Nanobody design against an ABM domain-containing protein

The target is an ABM domain-containing protein from a Candidatus Saccharibacteria bacterium.

Target sequence: MYRYIWKIKLKGGVTEQDLVDHWRESSTVLQEYPGALGTHLHRTRGEENSYFAVAEWESQAARDAMAEDVNAGVSDRSKRWLKFAKNDDFGLVDPRFAGEEIGVVLPKNQK

Starting nanobody, numbered sequentially along its chain: DVQLQASGGGSVQAGGSLRLSCVASQNISKFLETGWYRQVPGSQRERVALILAQEPDYAGSVEGRFTISRDNAKNSIYLQMNNLKPEDSAVYYCRAEGDFSYWGQGTQVTVSS

This is the structural model for those sequences.
């Protein structure tokens, strides 16, 4: 499991719903790439107009392959995503953390 | 890990121009985001310009004056800075996603009145 965390600081006048609608459309395209395992958008506690998204991938290689295709901009999928990337109404998008999962602890299931 | 080497800074009069270059140690085609940040002593680094895939995004204070570009074949990221102001004086850093611990050495930009 490889996770990638993006911070998003909204510009004034942009609503949370505007962000959710845009993020959903653009992220749906990225989830079509092999190895995508979903993404989750969150409000940042204690900071106004601040959000973060956690994207999950089967591996770093899977995520890197998506990024290479998007950067090349020649596939139909990358062209669809680029239509959403042009919108800067949301303010600063900044990657904060990325890394490979090296361990997991789950709740015990008593049933 | 990716090492990034920023260059092209210097001293210039207000209204002047500079072009910053950043050369990566690895192929940058796998990096979705690349960008430029700047820092004045005693402050946190702030975003100047970001290119997400092929789409640039600028801080409001530099929009219309600065142009970010990316050349994957040369493993390079550029920042063209026009109509420079004294408040643009800072150390400029380039960044690519995937190595959040290593910022490399910056390049000093000094703009005099």
């Amino acid at each position: 499991m490889y996770r990638y965390i993006w911070k998003i600081k909204l510009k004034g006048g942009v609503t949370e719903q505007d962000l959710v609608d845009h993020w959903r459309e653009s992220s749906t395209v990225l989830q079509e790439y092999p190895g995508a395992l979903g993404t989750h958008l969150h409000r940042t506690r204690g900071e106004e107009n601040s959000y973060f998204a956690v994207a999950e991938w089967e591996s770093q290689a899977a995520r890197d392959a998506m990024a290479e295709d998007v950067n090349a901009g020649v596939s139909d999928r990358s062209k669809r995503w680029l239509k959403f990337a042009k919108n800067d109404d949301f303010g600063l998008v900044d990657p904060r953390f990325a890394g490979e999962e090296i361990g997991v602890v789950l709740p015990k299931n008593q049933k | 890990d990716v090492q990034l080497q920023a260059s092209g800074g210097g001293s210039v009069q207000a209204g002047g121009s500079l072009r910053l270059s950043c050369v990566a140690s690895q192929n940058i085609s796998k990096f979705l985001e690349t960008g430029w940040y700047r820092q004045v002593p005693g402050s946190q680094r702030e975003r100047v310009a970001l290119i997400l895939a092929q789409e640039p995004d600028y801080a409001g204070s530099v929009e219309g004056r600065f142009t970010i570009s990316r050349d994957n074949a040369k493993n390079s990221i550029y920042l063209q800075m026009n109509n420079l102001k004294p408040e643009d004086s800072a150390v400029y850093y380039c960044r690519a996603e995937g190595d959040f611990s290593y910022w490399g050495q910056g390049t000093q930009v000094t703009v005099s009145s």

All structures and outcomes below are predictions from computer models, and none has been checked by experiment.

Trial 1. A53V enlarges a CDR2 alanine that rests against V70, in a helix of the target. The modelled interface deteriorates, and the starting design remains the incumbent. The variant has no reliable predicted placement, so its contacts are unknown. A branched side chain may be awkward so close to the helix.

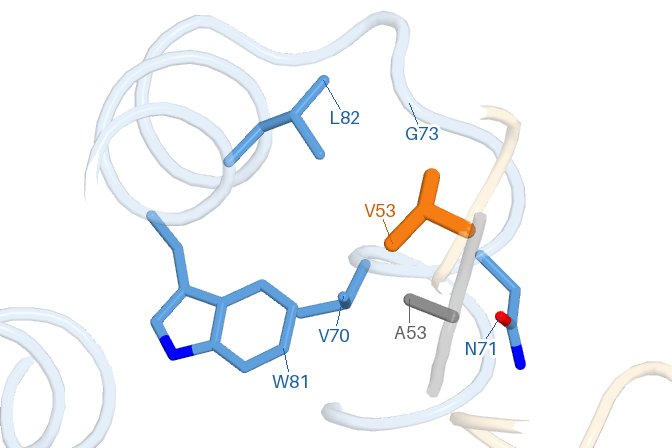
Binder substitution A53V near target V70, N71, W81 and L82, with the old side chain gray, the new one orange and target residues blue. Each close-up shows one of several predicted models, with close polar atoms joined by dashes; the text follows the consensus of the predictions, so the two can differ.

Trial 2. D57Q and E97D are made together. In CDR2, D57 sits near the like charge of target D88; in CDR3, E97 lies against target Y4, hydrogen-bonds to it and forms a salt bridge with target R63. The modelled interface holds about level, and neither substitution is kept. Q57 only grazes target A85 and D88, while the shorter D97 pairs with target R96 instead. Binder R70 gains a hydrogen bond to target N71 as binder F31 loses one, so the gains and losses may cancel.

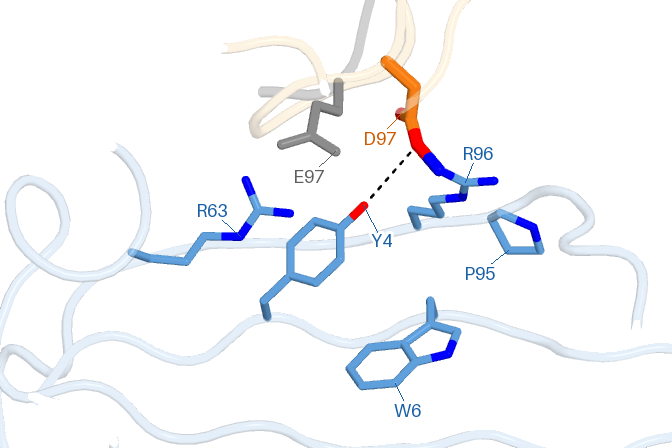
Binder substitution E97D with target Y4, R63, P95 and R96.

Trial 3. E33R reverses a CDR1 charge that skims target W6 and V93, and E55M replaces a CDR2 glutamate salt-bridged to target K86. Little changes in the modelled interface overall, and the incumbent stays. R33 just reaches target L92, and M55 still lies against K86 without the charge pair. Binder Q54 loses its hydrogen bond to target N71, and binder E97 its polar links to target Y4 and R63. The contacts do not explain why these losses cost so little.

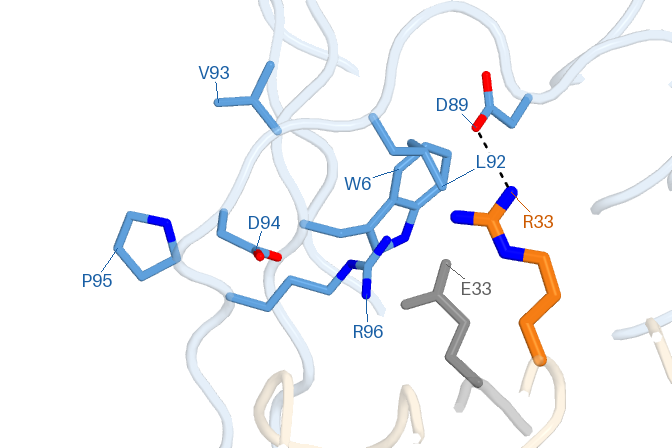
Binder substitution E33R with target W6, L92, V93 and D94.

Trial 4. A53S adds a hydroxyl to the CDR2 alanine beside target V70. The modelled interface improves, and this variant becomes the incumbent. S53 hydrogen-bonds to the V70 backbone and touches target L82, probably because serine offers a donor with little extra bulk. The nanobody also shifts: its Y37, R47 and Q54 meet target L92, D89 and A72, respectively. Binder R95 loses its salt bridge to target D94, and binder E97 its bonds to target Y4 and R63.

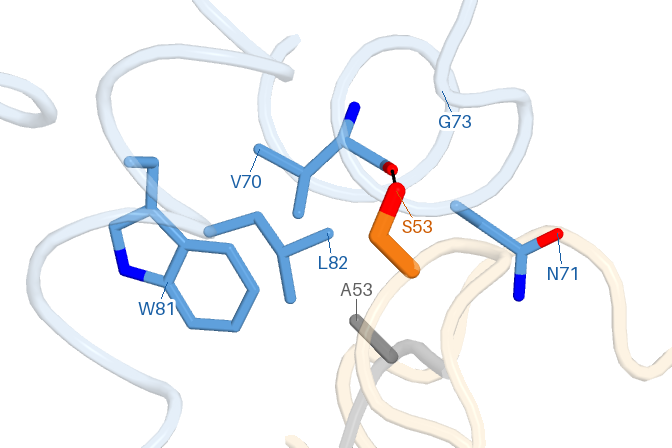
Binder substitution A53S with target V70, N71 and L82.

Trial 5. F31N puts a small polar residue in place of a CDR1 phenylalanine whose backbone hydrogen-bonds to target N71. The modelled interface deteriorates sharply, and the substitution is dropped. No dependable binding arrangement emerges. Asparagine could make the same backbone bond, so the ring may matter for holding the loop in shape.

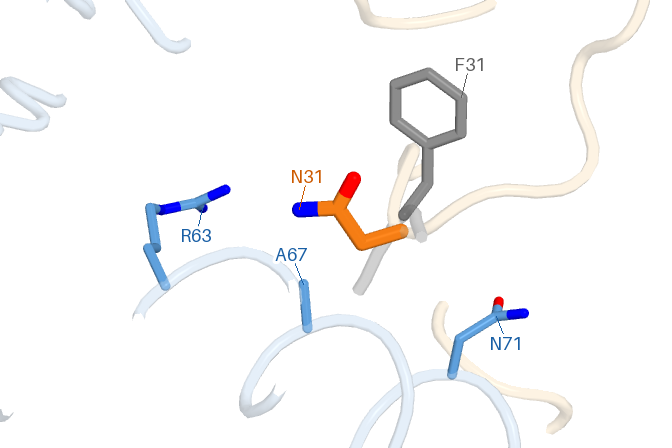
Binder substitution F31N with target R63, A67 and N71.

Trial 6. R95H and S101F both alter CDR3, where R95 now hydrogen-bonds to the backbone of target V93 and S101 lies against target P95. Together they make the modelled interface deteriorate greatly, so the incumbent stands. H95 finds no lasting partner, while F101 lies on target Y4 and R96. A backbone hydrogen bond to target R63 is gained at binder G98 and lost at binder K30, and binder E55 loses its salt bridge to target K86. Either the shorter reach at 95 or the bulk at 101 could be responsible.

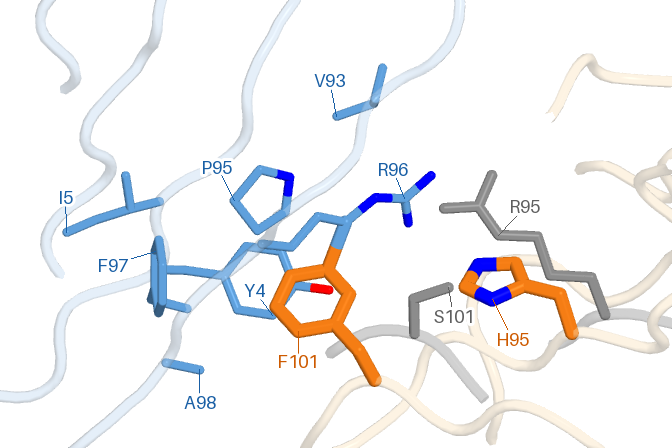
Binder substitutions S101F and R95H with target Y4, V93, P95 and R96.

Trial 7. D99V replaces a CDR3 aspartate that hydrogen-bonds to target Y2, touches target Y4 and forms a salt bridge with target R63, though it also sits near the like charge of target D64. A large deterioration of the modelled interface follows, and D99 is retained. The variant cannot be placed on the target with confidence. In this design, the aspartate's polar links seem to be worth more than relief from the nearby negative charge.

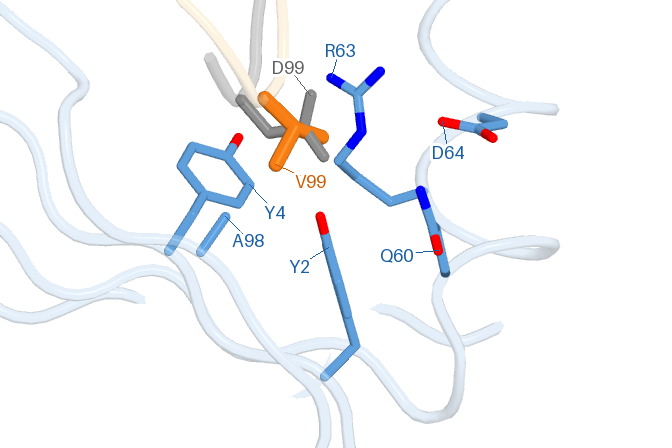
Binder substitution D99V, laid onto the earlier design's pose, with target Y2, Y4, R63 and D64.

Trial 8. D57L and R95K change a CDR2 aspartate in faint contact with target K86 and N87, and the CDR3 arginine bonded to the target V93 backbone. The modelled interface deteriorates, and the pair is set aside. K95 preserves that bond, L57 leans on K86, and binder L52 reaches target A85. However, binder K30, E55 and D99 lose their polar links to target R63, K86 and Y2, respectively. These losses may outweigh the added packing, but cannot be assigned to either substitution alone.

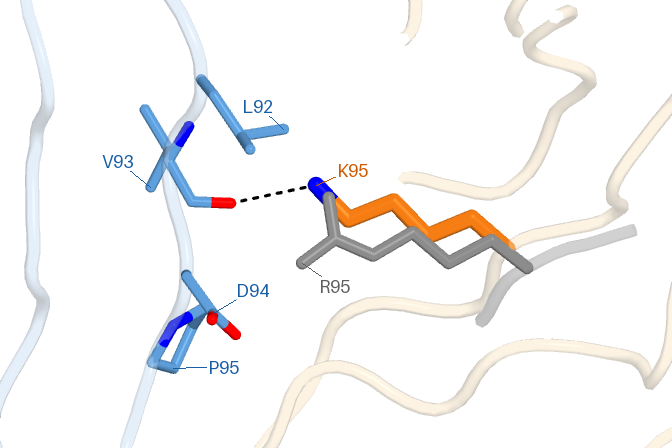
Binder substitution R95K with target L92, V93, D94 and P95.

Trial 9. R95S shortens the CDR3 side chain that reaches the backbone of target V93. Here the modelled interface deteriorates, leaving the incumbent in place. S95 has no steady contact, presumably because it is too short. The nanobody shifts so that its R47 takes over the V93 bond and touches target L92, and its E55 meets target A85. Binder Y37, R47 and Q54 give up the contacts they gained in trial 4.

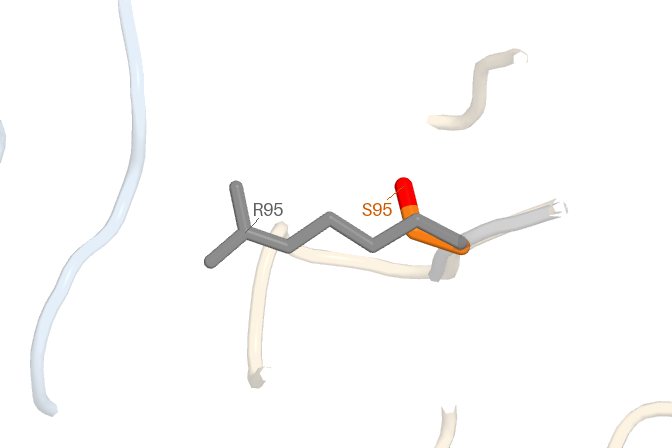
Binder substitution R95S, with the old binder laid onto the new pose and no target residue close enough to be drawn.

Trial 10. E97M replaces the CDR3 glutamate, which now only lies against target P95, with an uncharged side chain of similar length. The modelled interface improves, making this the new incumbent. M97 touches both P95 and target V93. The glutamate had lost its salt bridge in trial 4, and a flexible hydrophobic chain probably suits these nonpolar neighbours better than an unpaired charge.

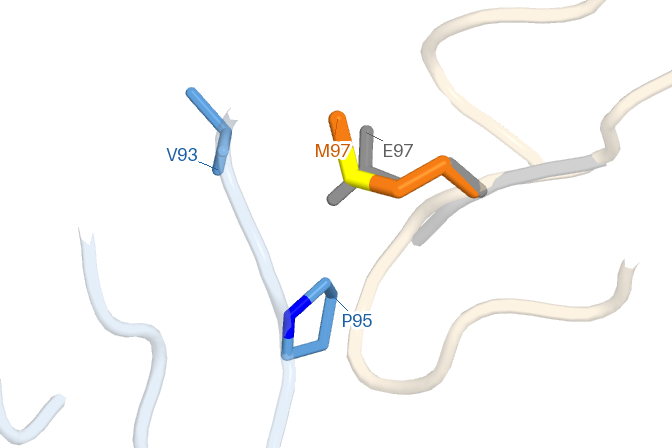
Binder substitution E97M with target V93 and P95.

Trial 11. D57E lengthens the CDR2 aspartate, which in this incumbent hydrogen-bonds to the backbone of target N87. The modelled interface is essentially unchanged, and D57 stays. E57 trades the hydrogen bond for contact with target K86, apparently a roughly even exchange.

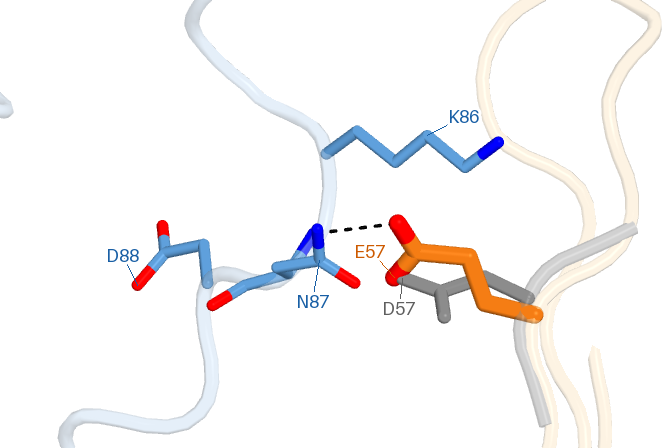
Binder substitution D57E with target K86, N87 and D88.

Trial 12. S53E puts a long acidic side chain in place of the CDR2 serine bonded to the target V70 backbone. The modelled interface deteriorates severely, so serine is kept. The prediction settles on no trustworthy placement. Glutamate is larger and cannot donate a hydrogen bond to a backbone carbonyl, and either property could make it unsuitable here.

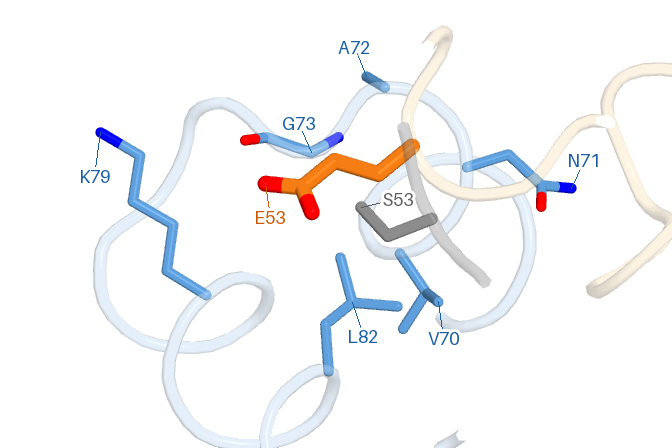
Binder substitution S53E with target V70, N71, K79 and L82.

Trial 13. S101V swaps the CDR3 serine next to target P95 for a branched hydrophobic residue. The result is a deterioration of the modelled interface, and the incumbent holds. V101 still touches P95, and binder G98 gains a backbone hydrogen bond to target Y4. These contacts do not account for the decline.

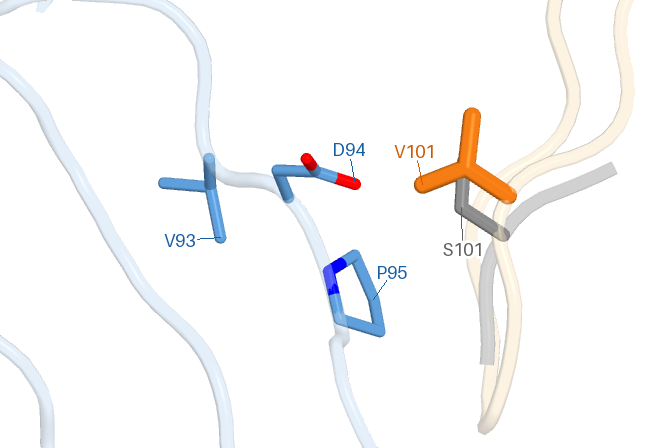
Binder substitution S101V with target V93, D94 and P95.

Trial 14. S53P introduces a rigid ring where the CDR2 serine hydrogen-bonds to target V70. The modelled interface deteriorates, and proline is not carried forward. P53 touches target N71, G73 and L82 but has no donor for that bond. Binder Q54 moves from target N71 and A72 to the G73 backbone, binder D57 meets target K86, and binder L52 leaves target W81. The missing hydroxyl and the rearranged loop are both plausible causes.

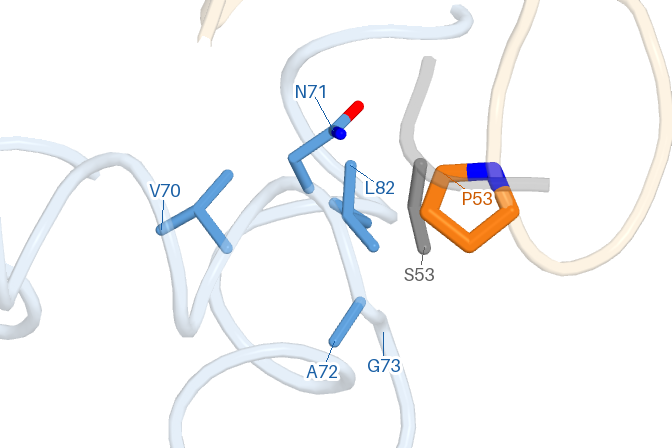
Binder substitution S53P, with the old binder laid onto the new pose, near target V70, N71, G73 and L82.

Trial 15. S101E places a negative charge at the CDR3 position touching target P95. The modelled interface deteriorates steeply, and the incumbent is unchanged. No credible complex is predicted. Repulsion from target D94 might contribute, but uncharged valine also fared worse than serine, so a preference for a small side chain fits the variants more broadly.

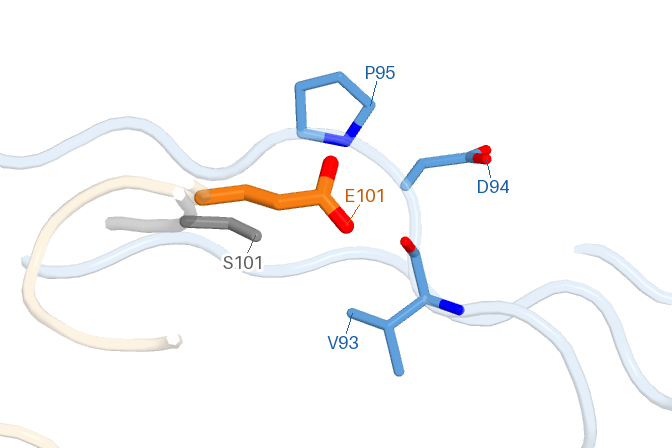
Binder substitution S101E with target V93, D94 and P95.

Trial 16. D57L is combined with F100S. In CDR2, D57 hydrogen-bonds to the target N87 backbone, and in CDR3, F100 now only brushes target P95 and R96. With this pair the modelled interface deteriorates, and both are discarded. L57 rests on target K86, and S100 remains at the fringe of P95. Binder G98 gains a backbone bond to target Y4, but binder D99 loses its hold on target Y2 and Y4. The phenylalanine may help position its neighbour, although its effect cannot be separated from that of D57L.

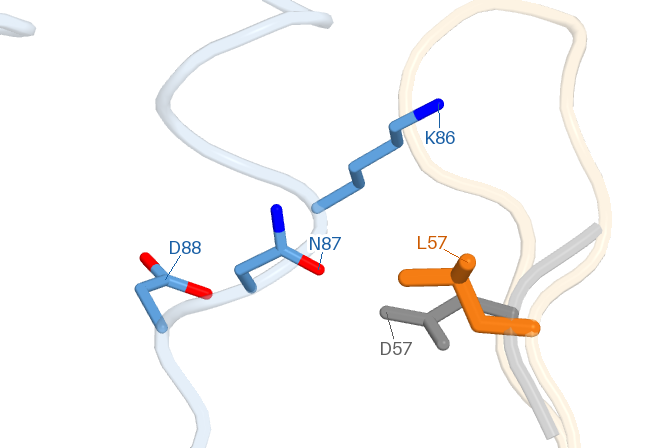
Binder substitution D57L with target K86, N87 and D88.

Trial 17. L32F and D99V are made together. In CDR1, L32 touches target A67 and V70; in CDR3, D99 contacts target Y2, Y4 and R63 and lies near target D64. The modelled interface improves, and the double variant takes over as incumbent. F32 spans target V70, W81 and L82, a hydrophobic patch that should suit an aromatic ring. V99 lies against Y4 and hydrogen-bonds to it through the backbone. Binder Q44, L52 and F100 gain contacts with target K9, K86 and F97, respectively, while L52 leaves W81 and binder Q54 leaves target N71 and A72. D99V alone fared much worse in trial 7, so its effect likely depends on F32, M97 or both. Neither new substitution can be credited separately.

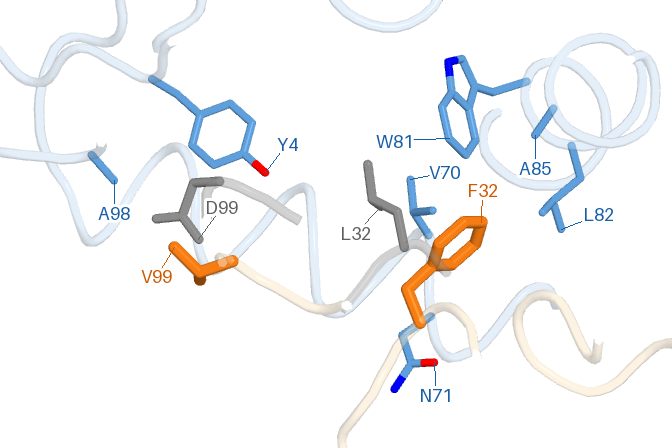
Binder substitutions D99V and L32F with target Y4, V70, W81 and L82.

Trial 18. E55S shortens the CDR2 glutamate that forms a salt bridge with target K86. The modelled interface deteriorates heavily, and E55 is retained. The variant's position on the target is left uncertain. Methionine was tolerated here in trial 3, albeit in an earlier design and alongside E33R, so the loss of reach may matter as well as the loss of charge.

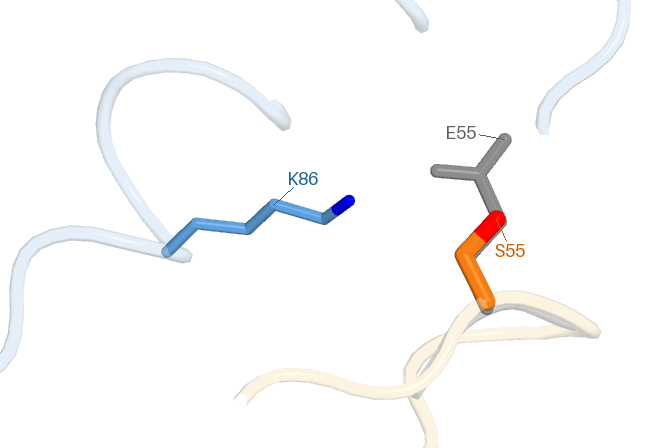
Binder substitution E55S, laid onto the earlier design's pose, with target K86.

Trial 19. R95A trims the CDR3 arginine bonded to the target V93 backbone down to a methyl group. The modelled interface deteriorates drastically, so the incumbent remains. No convincing placement is found. Like histidine and serine, alanine probably cannot bridge the gap to V93.

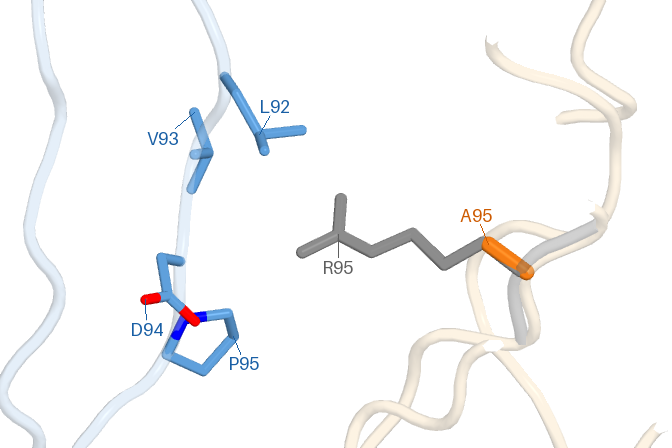
Binder substitution R95A, laid onto the earlier design's pose, with target L92, V93, D94 and P95.

The best design overall is the incumbent from trial 17, carrying L32F, A53S, E97M and D99V. Its modelled interface is confidently predicted and greatly improved over the start.

Final sequence: DVQLQASGGGSVQAGGSLRLSCVASQNISKFFETGWYRQVPGSQRERVALILSQEPDYAGSVEGRFTISRDNAKNSIYLQMNNLKPEDSAVYYCRAMGVFSYWGQGTQVTVSS

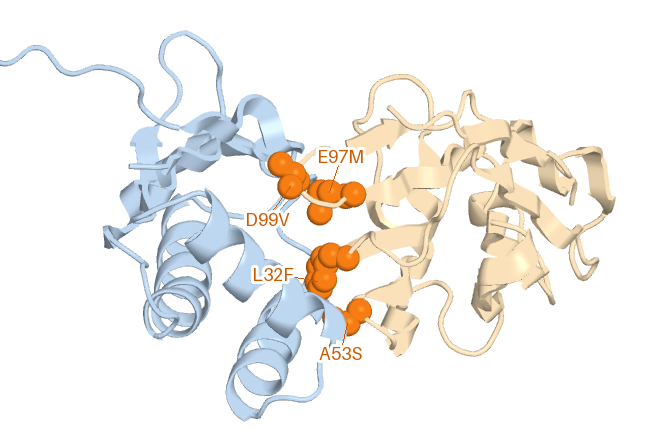
The whole final complex, with the target pale blue, the binder pale orange and the side chains that differ from the start as orange spheres.

The predictions favor a binder that holds both the target's helices and its strands. On the helical side, they favor a small hydrogen-bond donor at binder position 53, where serine reaches the backbone of target V70 and N71. Binder position 55 appears to need a long side chain, with glutamate pairing with target K86 and binder L52 and D57 lying alongside that lysine. The best design also sets the aromatic F32 against target V70, W81 and L82, though this was tried only together with V99.

On the strand side, the predictions favor arginine at binder position 95 to reach the target V93 backbone, and hydrophobic methionine at 97 against target P95. Binder V99 meets target Y4, and binder F100 covers target F97 and A98. The nanobody framework extends the interface, with Y37 and W103 on target L92 and Q44 bonded to the backbone of target K9.

The predictions argue against valine, proline or glutamate at binder position 53, short side chains at 55 and 95, larger residues than serine at 101, and replacing F31 with asparagine. Position 57 tolerates glutamate, but no substitution there brings a gain. Valine at 99 is favored only in the company of F32 and M97, so it is best not carried into another design alone.